The starting design is an antibody Fv set against a PadR-like family transcriptional regulator from Eubacteriales, lying across a target loop, its flanking strands and neighboring helices.

Target sequence: MADFENQLKKGILSMLVLKLLKEKDMYGYEIIQKLEELSEGYHSLKEGTLYPMLYKFEDKGWVESYKVSFDEERKIPRKYYKITEHGKIEAFNQDMAWHILNEKTNKVLKYIDNKGGGNL

Starting design: VH: EVQLQQSGPELVKPGASVKISCKASGYSFTDLVINWVKQSHGKNLEWIGLIEADNDKTRYNQKFKGKATLTVDKSSRTAYMELLSLTSEDSAVYYCARENLETAAMDVWGAGTTVTVSS VL: DIQMTQTTSSLSASLGDRVTISCRASQDIGHELHWYQQKPDGTVNLLIFYASLLQSGVPSRFSGSGSGTDYSLTISNLEQEDIATYFCQQVYSSPLTFGGGTKLEIK

A model of the two together, with the target as the first chain:
Amino acid sequence: MADFENQLKKGILSMLVLKLLKEKDMYGYEIIQKLEELSEGYHSLKEGTLYPMLYKFEDKGWVESYKVSFDEERKIPRKYYKITEHGKIEAFNQDMAWHILNEKTNKVLKYIDNKGGGNL
Amino acid sequence: EVQLQQSGPELVKPGASVKISCKASGYSFTDLVINWVKQSHGKNLEWIGLIEADNDKTRYNQKFKGKATLTVDKSSRTAYMELLSLTSEDSAVYYCARENLETAAMDVWGAGTTVTVSS
Amino acid sequence: DIQMTQTTSSLSASLGDRVTISCRASQDIGHELHWYQQKPDGTVNLLIFYASLLQSGVPSRFSGSGSGTDYSLTISNLEQEDIATYFCQQVYSSPLTFGGGTKLEIK
């Protein structure tokens, strides 16, 4: 049961991270914290998951990174991630794929549930 | 493989100044940010400040403003810290350390430079 | 400024032991806490970043935990090479601040 659930979560983390970066540029810890807040802890990025994903996104040209140098006295420089135009297209494609998967999967489940009344 | 090479130990008189170097080698990067840390009596670590090599911006711990001056030579990838108006309270080991821009962690440290202020 | 407190300044343990080193922040620092190891020769290594993430090349017997104001470093199956002083550091807000350190000795 936990293994199945973890596989489902893994399959959508890419979509969720790209979607967060569509809203604004973020540094790595900020992505982790925002995902946890918005999902009420359901989607938590574990040790060593986020940065390999971000490196893969950079390699594919979906995301780029840059240093932000702050003027505020309490802030220090950090590396931020920004979604590219290519990444926005990919985010849209993943969002659409998620919706299609959800819709077609639910059709199968509804058909089976509706037929269950015919069997004992 | 990333290394930070610090200059050797310094024995100096009260009232003098000293300049410590920190050369980055083996570094492949987009940006270099060097932190400086003071360790007194082999115990307390105190953050002095940082310098961004690409734009010369500095950020100081207020405690060290007027005591420490951070500079960088971009062409040689060498950071410097100058300590002014030395007293016995400035006797310490001084470290430079590279900031990992992902985490703000100091993931590469120099070996430290011992400064001894004696009359 | 954010004060970092390691209440245990010195700790003595035996080889193979499990030890836990505590660090408390004066305010919530949102997991922006790192752990460093300083060997007796002065060499400093990053062990744990973001409270719980293991730095590349660090043995898995090191682990970190905590959130908010309370954090800990755990060393399981203590080895001779673990003789060192351990420092926590917050990077939530400048000035960056360190805990006072916990010296670990093998008896």

All structures and changes in binding here are computed, not measured. Numbering is sequential along each chain; binder residues are labeled heavy or light, and unlabeled residues belong to the target.

Heavy Glu52 and heavy Asp54 form salt bridges with Lys67, heavy Glu102 with Lys79, and light Glu32 with Arg78. Heavy Leu50 and light Leu96 cover Ile76, while heavy Arg59 and light Ser94 hydrogen-bond to the loop's backbone. Each candidate is made from and compared with the reference, the best design so far.

## Candidate 1

Heavy A104W + light L54I is computed to be strongly unfavorable. Heavy Ala104 rests against Arg78, whereas light Leu54 has no stable target contact. The candidate cannot be placed reliably, so crowding by tryptophan beside Arg78 is only a plausible inference.

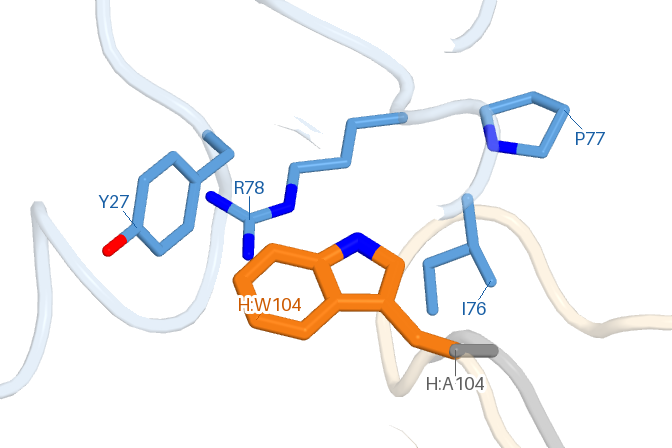
Heavy A104W is shown near Ile76, Pro77 and Arg78, with the old side chain gray, the new one orange and target residues blue. The close-ups each come from a single predicted structure, whose polar contacts are dashed; the text goes by what most predictions agree on, which may be fewer bonds.

## Candidate 2

Light E32V + light Y50E is computed to be unfavorable. Valine gives up light Glu32's salt bridge to Arg78 and hydrogen bond to Tyr27. Light Tyr50 lies against Tyr29, which its replacement only grazes, and the binder shifts. Losing either the charge pair or the aromatic packing could account for the result.

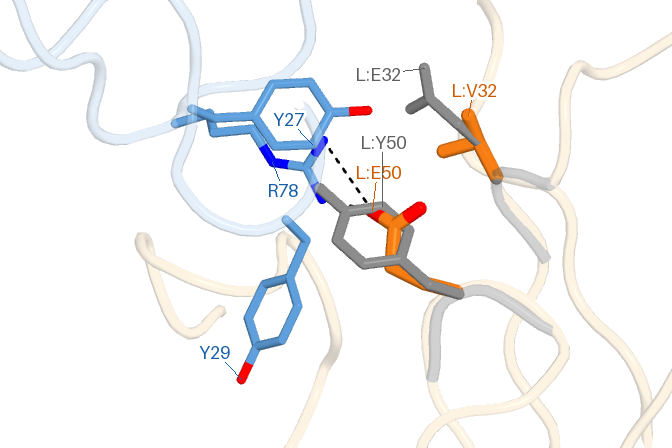
Light E32V + light Y50E appears with Tyr27, Tyr29 and Arg78, the old binder overlaid on the new pose.

## Candidate 3

The pair heavy E52Y + light S93I is computed to be highly unfavorable. Heavy Glu52 pairs with Lys67, hydrogen-bonds to Ser69 and touches Pro77, while light Ser93 merely brushes Arg74. No dependable structure emerges, but removal of the well-connected glutamate seems the likelier cause.

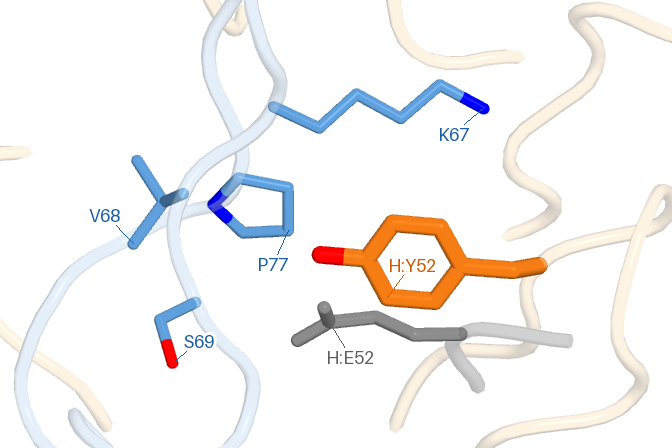
Heavy E52Y is shown with Lys67, Ser69 and Pro77.

## Candidate 4

With heavy L101E + light E32Y, the change is computed to be unfavorable. Heavy Glu101 gains salt bridges to Lys67 and Lys79 but lacks leucine's packing against Lys67 and Pro77. Light Tyr32 keeps the hydrogen bond to Tyr27 and loses the bridge to Arg78. The binder shifts, taking heavy Leu50 off Ile76 and Pro77. The added charge pairs apparently cannot repay these losses.

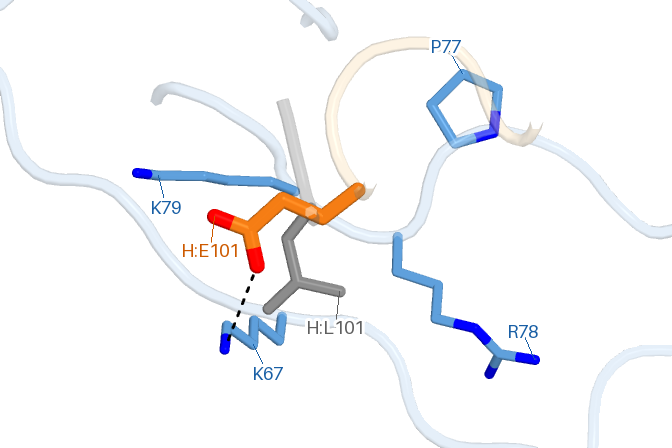
Heavy L101E appears beside Lys67, Pro77, Arg78 and Lys79.

## Candidate 5

Heavy E99H + light F49H is computed to be favorable, and both swaps enter the reference. Where heavy Glu99 hardly reaches the loop, histidine lies against Ile76 and hydrogen-bonds to the Pro77 backbone. In the framework, light His49 meets Glu47 with a hydrogen bond that phenylalanine cannot offer. A ring that both packs and bonds may suit either site, though heavy Val33 and heavy Ala104 lose packing.

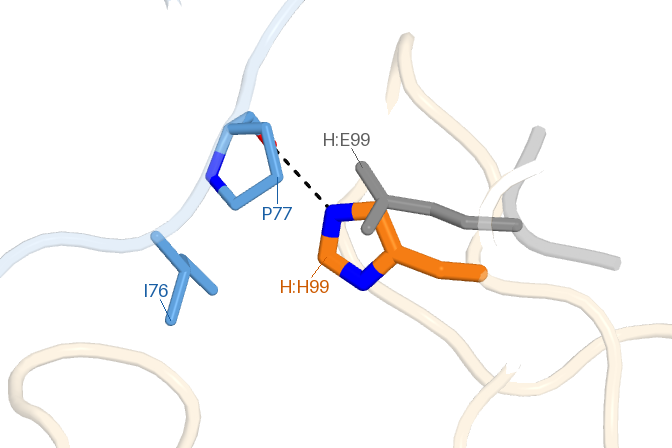
Heavy E99H is drawn with Ile76 and Pro77.

## Candidate 6

Heavy E52Q + heavy E102R is computed to be roughly neutral, so the reference stands. Heavy Gln52 trades Lys67, Ser69 and Pro77 for Phe70. Heavy Arg102 still touches Tyr51 but loses the Lys79 salt bridge and hydrogen bonds to Tyr51 and Tyr81. New packing around Phe70 may compensate, though the contacts do not fully explain the tolerance.

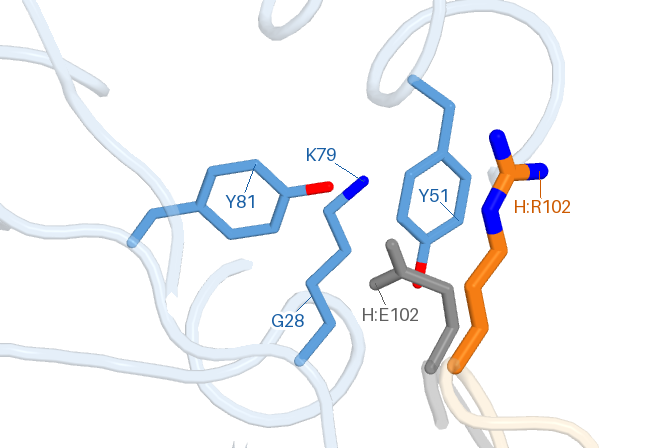
Heavy E102R is shown with Tyr51, Lys79 and Tyr81.

## Candidate 7

Together, heavy E52K + heavy L101F + light H31Y + light Y92W are computed to be strongly unfavorable. Heavy Lys52 touches Phe70, and both salt bridges to Lys67 disappear, suggesting repulsion between the lysines. Heavy Phe101 keeps its backbone bond to Lys79 but no longer packs there. Light Tyr31 reaches Gln33 and Glu37, and light Trp92 skims the loop. No single swap can be blamed.

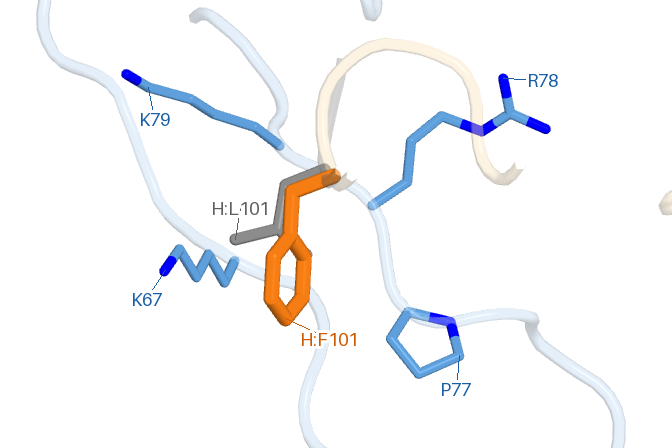
Heavy L101F appears with Lys67, Pro77, Arg78 and Lys79.

## Candidate 8

The effect of heavy L101I + light L53Y is computed to be about neutral, and neither swap is kept. Isoleucine preserves leucine's contacts except with Pro77. Light Tyr53 still lies against Tyr29 and Glu47 and adds a hydrogen bond to the Glu47 backbone, while heavy Arg59 loses bonds to the loop. Gains and losses plausibly cancel.

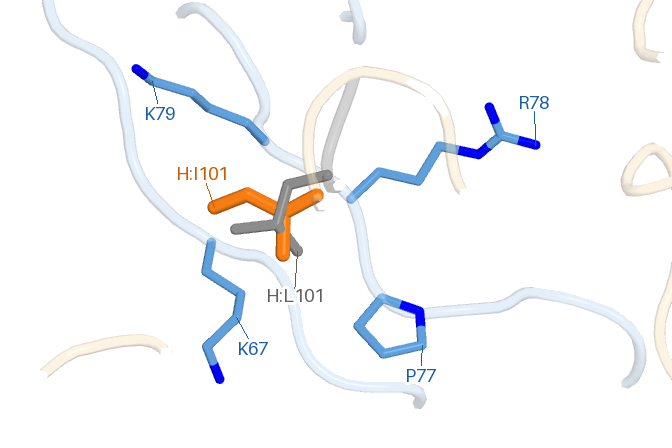
Heavy L101I is drawn beside Lys67, Pro77, Arg78 and Lys79.

## Candidate 9

Light G30E + light P95K is computed to make little difference, leaving the reference unchanged. Light Gly30 and its replacement only graze Tyr29, and lysine drops light Pro95's faint contact with Arg74. Neither new charge finds a partner, probably because both sit at the rim.

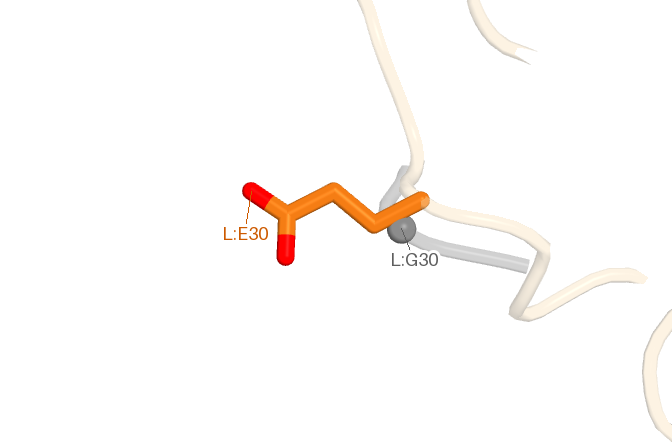
Light G30E is shown with no target residue close enough to draw.

## Candidate 10

Heavy L101F + heavy E102Y is computed to be unfavorable. Phenylalanine again loses leucine's packing against Lys79. Heavy Tyr102 replaces the salt bridge to that lysine with a hydrogen bond and lets go of Tyr81, while heavy Lys57 parts from Asp71. Adjacent aromatic rings may fit poorly along this strand.

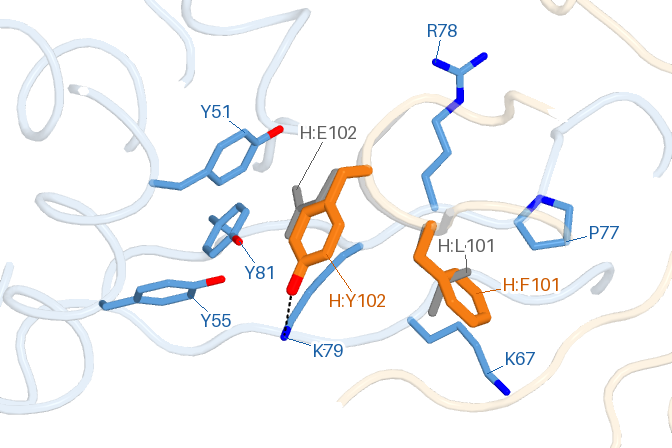
Heavy L101F + heavy E102Y appears with Tyr51, Lys67, Lys79 and Tyr81.

## Candidate 11

For heavy L50K + heavy L101V, the result is computed to be unfavorable. Heavy Lys50 retains Pro77 but loses Ile76, as does heavy His99. The shorter heavy Val101 keeps the backbone bond to Lys79 but misses Pro77. Thinner cover of this nonpolar patch, with a charge placed beside it, is a reasonable explanation.

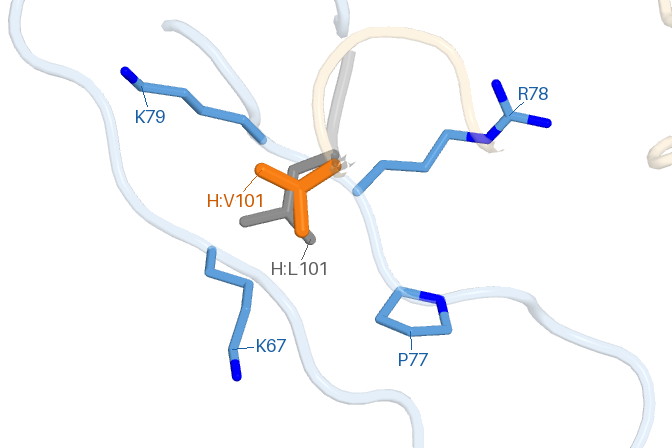
Heavy L101V is shown near Lys67, Pro77, Arg78 and Lys79.

## Candidate 12

Heavy A104D + light S93Y is computed to be favorable and becomes the reference. Heavy Ala104 by now only brushes Arg78, whereas aspartate forms a salt bridge with it, joining light Glu32. Light Tyr93 rests against Arg74, which serine scarcely reaches; aromatic faces generally pair well with arginine. Either gain may outweigh the lost backbone bond from light Val91 to Arg78.

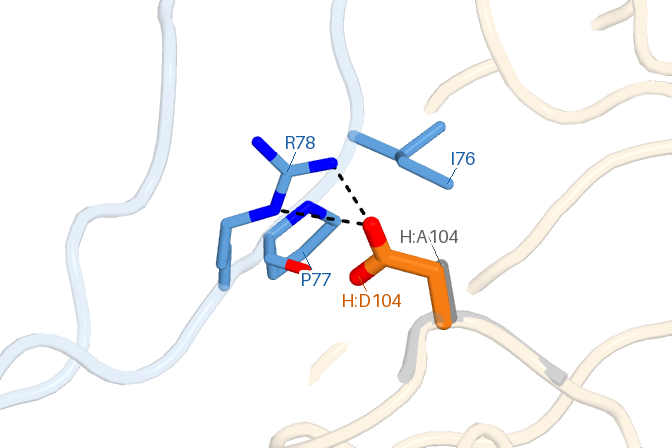
Heavy A104D is drawn with Ile76, Pro77 and Arg78.

## Candidate 13

Heavy V33Q + light E32W is computed to be very unfavorable. Heavy Val33 has only marginal contact with Lys67 and Pro77, but light Glu32 bridges to Arg78. Replacing that acid with a bulky ring is the natural suspect, although there is no trustworthy placement to confirm it.

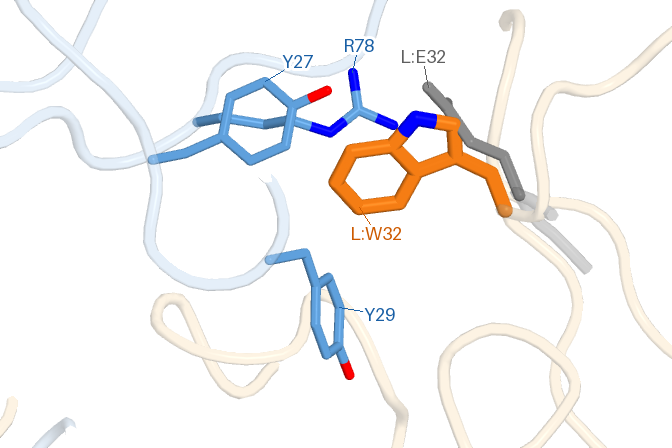
Light E32W appears beside Tyr27, Tyr29 and Arg78.

## Candidate 14

The combination heavy E52W + heavy R59Y + light Y50E + light S94H is computed to be strongly unfavorable. Every replaced residue has a role: heavy Glu52 at Lys67 and Ser69, heavy Arg59 along the loop backbone, light Tyr50 at Tyr29, and light Ser94 at Arg74. The candidate finds no reliable orientation, so the damage cannot be apportioned.

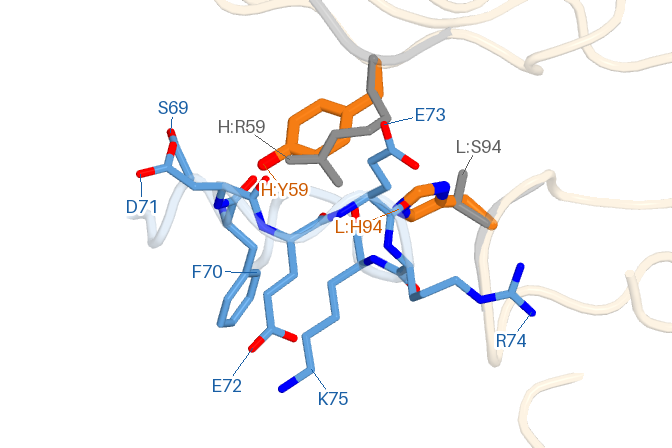
Light S94H + heavy R59Y is shown with Ser69 through Lys75, the candidate overlaid on the earlier design's pose.

## Candidate 15

Heavy F29E + heavy N100D + heavy E102Q + light V91I is computed to be favorable, and all four swaps carry forward. Heavy Gln102 gives up Lys79 and Tyr81, staying against Tyr51 and bonding to it through its own backbone. Light Ile91 touches Ile76 as valine does, and light Tyr50 gains a hydrogen bond to Arg78. Heavy Glu29 and heavy Asp100, like their predecessors, make no lasting contact. Their charge might complement this basic surface from a distance, but the contacts leave the gain largely unexplained.

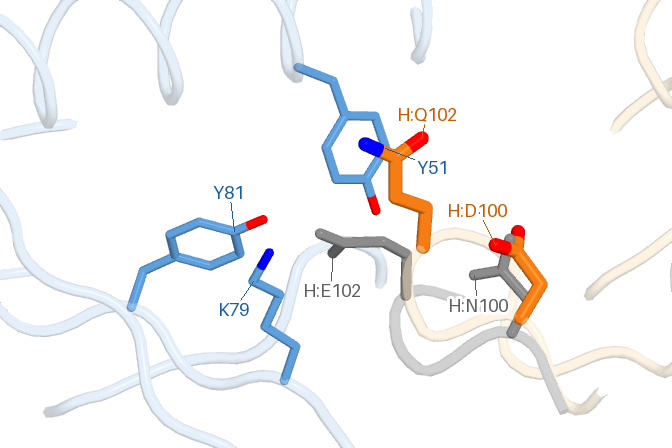
Heavy E102Q + heavy N100D appears with Tyr51, Lys79 and Tyr81.

## Candidate 16

Heavy E52M + heavy Q102V + light H49K + light S94Q is computed to be highly unfavorable. Heavy Met52 packs in place but loses the Lys67 salt bridge and Ser69 hydrogen bond, and heavy Asn55 also releases Ser69. Heavy Val102 keeps the Tyr51 contacts, light Lys49 turns a hydrogen bond with Glu47 into a salt bridge, and light Gln94 holds Arg74 but leaves Phe70. The lost polar contacts may contribute, yet candidate 6 tolerates similar losses, so they are an incomplete explanation.

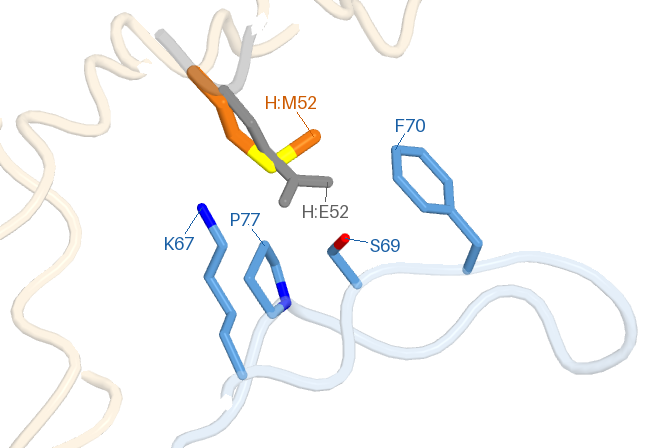
Heavy E52M is drawn with Lys67, Ser69, Phe70 and Pro77.

## The best design and what the target wants

Candidate 15 is the best design, predicted to bind far better than the start, with a confidently modelled interface. It carries heavy F29E + E99H + N100D + E102Q + A104D and light F49H + V91I + S93Y.

Final design: VH: EVQLQQSGPELVKPGASVKISCKASGYSETDLVINWVKQSHGKNLEWIGLIEADNDKTRYNQKFKGKATLTVDKSSRTAYMELLSLTSEDSAVYYCARHDLQTDAMDVWGAGTTVTVSS VL: DIQMTQTTSSLSASLGDRVTISCRASQDIGHELHWYQQKPDGTVNLLIHYASLLQSGVPSRFSGSGSGTDYSLTISNLEQEDIATYFCQQIYYSPLTFGGGTKLEIK

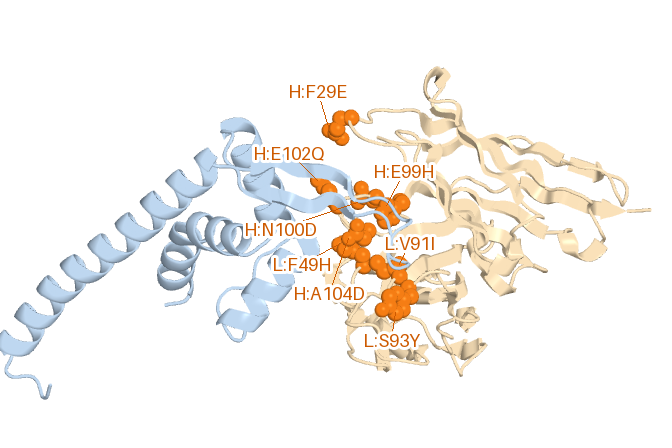
The whole final complex shows the target pale blue, the binder pale orange and side chains that differ from the start as orange spheres.

The predictions favor acids facing the target's basic strands: heavy Glu52 and heavy Asp54 at Lys67, and heavy Asp104 and light Glu32 at Arg78. They favor aliphatic cover of Ile76 and Pro77 from heavy Leu50, light Ile91 and light Leu96, with leucine or isoleucine at heavy 101. Histidines that both pack and hydrogen-bond suit heavy 99 and light 49, tyrosines at light 50 and light 93 meet Tyr29 and Arg74, and light Ser94 holds the loop backbone. Heavy 102 stays against Tyr51 and need not be acidic.

The predictions disfavor candidates that put large rings at heavy 52 or heavy 104, lysine at heavy 50 or heavy 52, or a neutral residue in place of light Glu32. Because every swap comes with others, these preferences are inferences from combinations, and an extra salt bridge alone does not assure better predicted binding.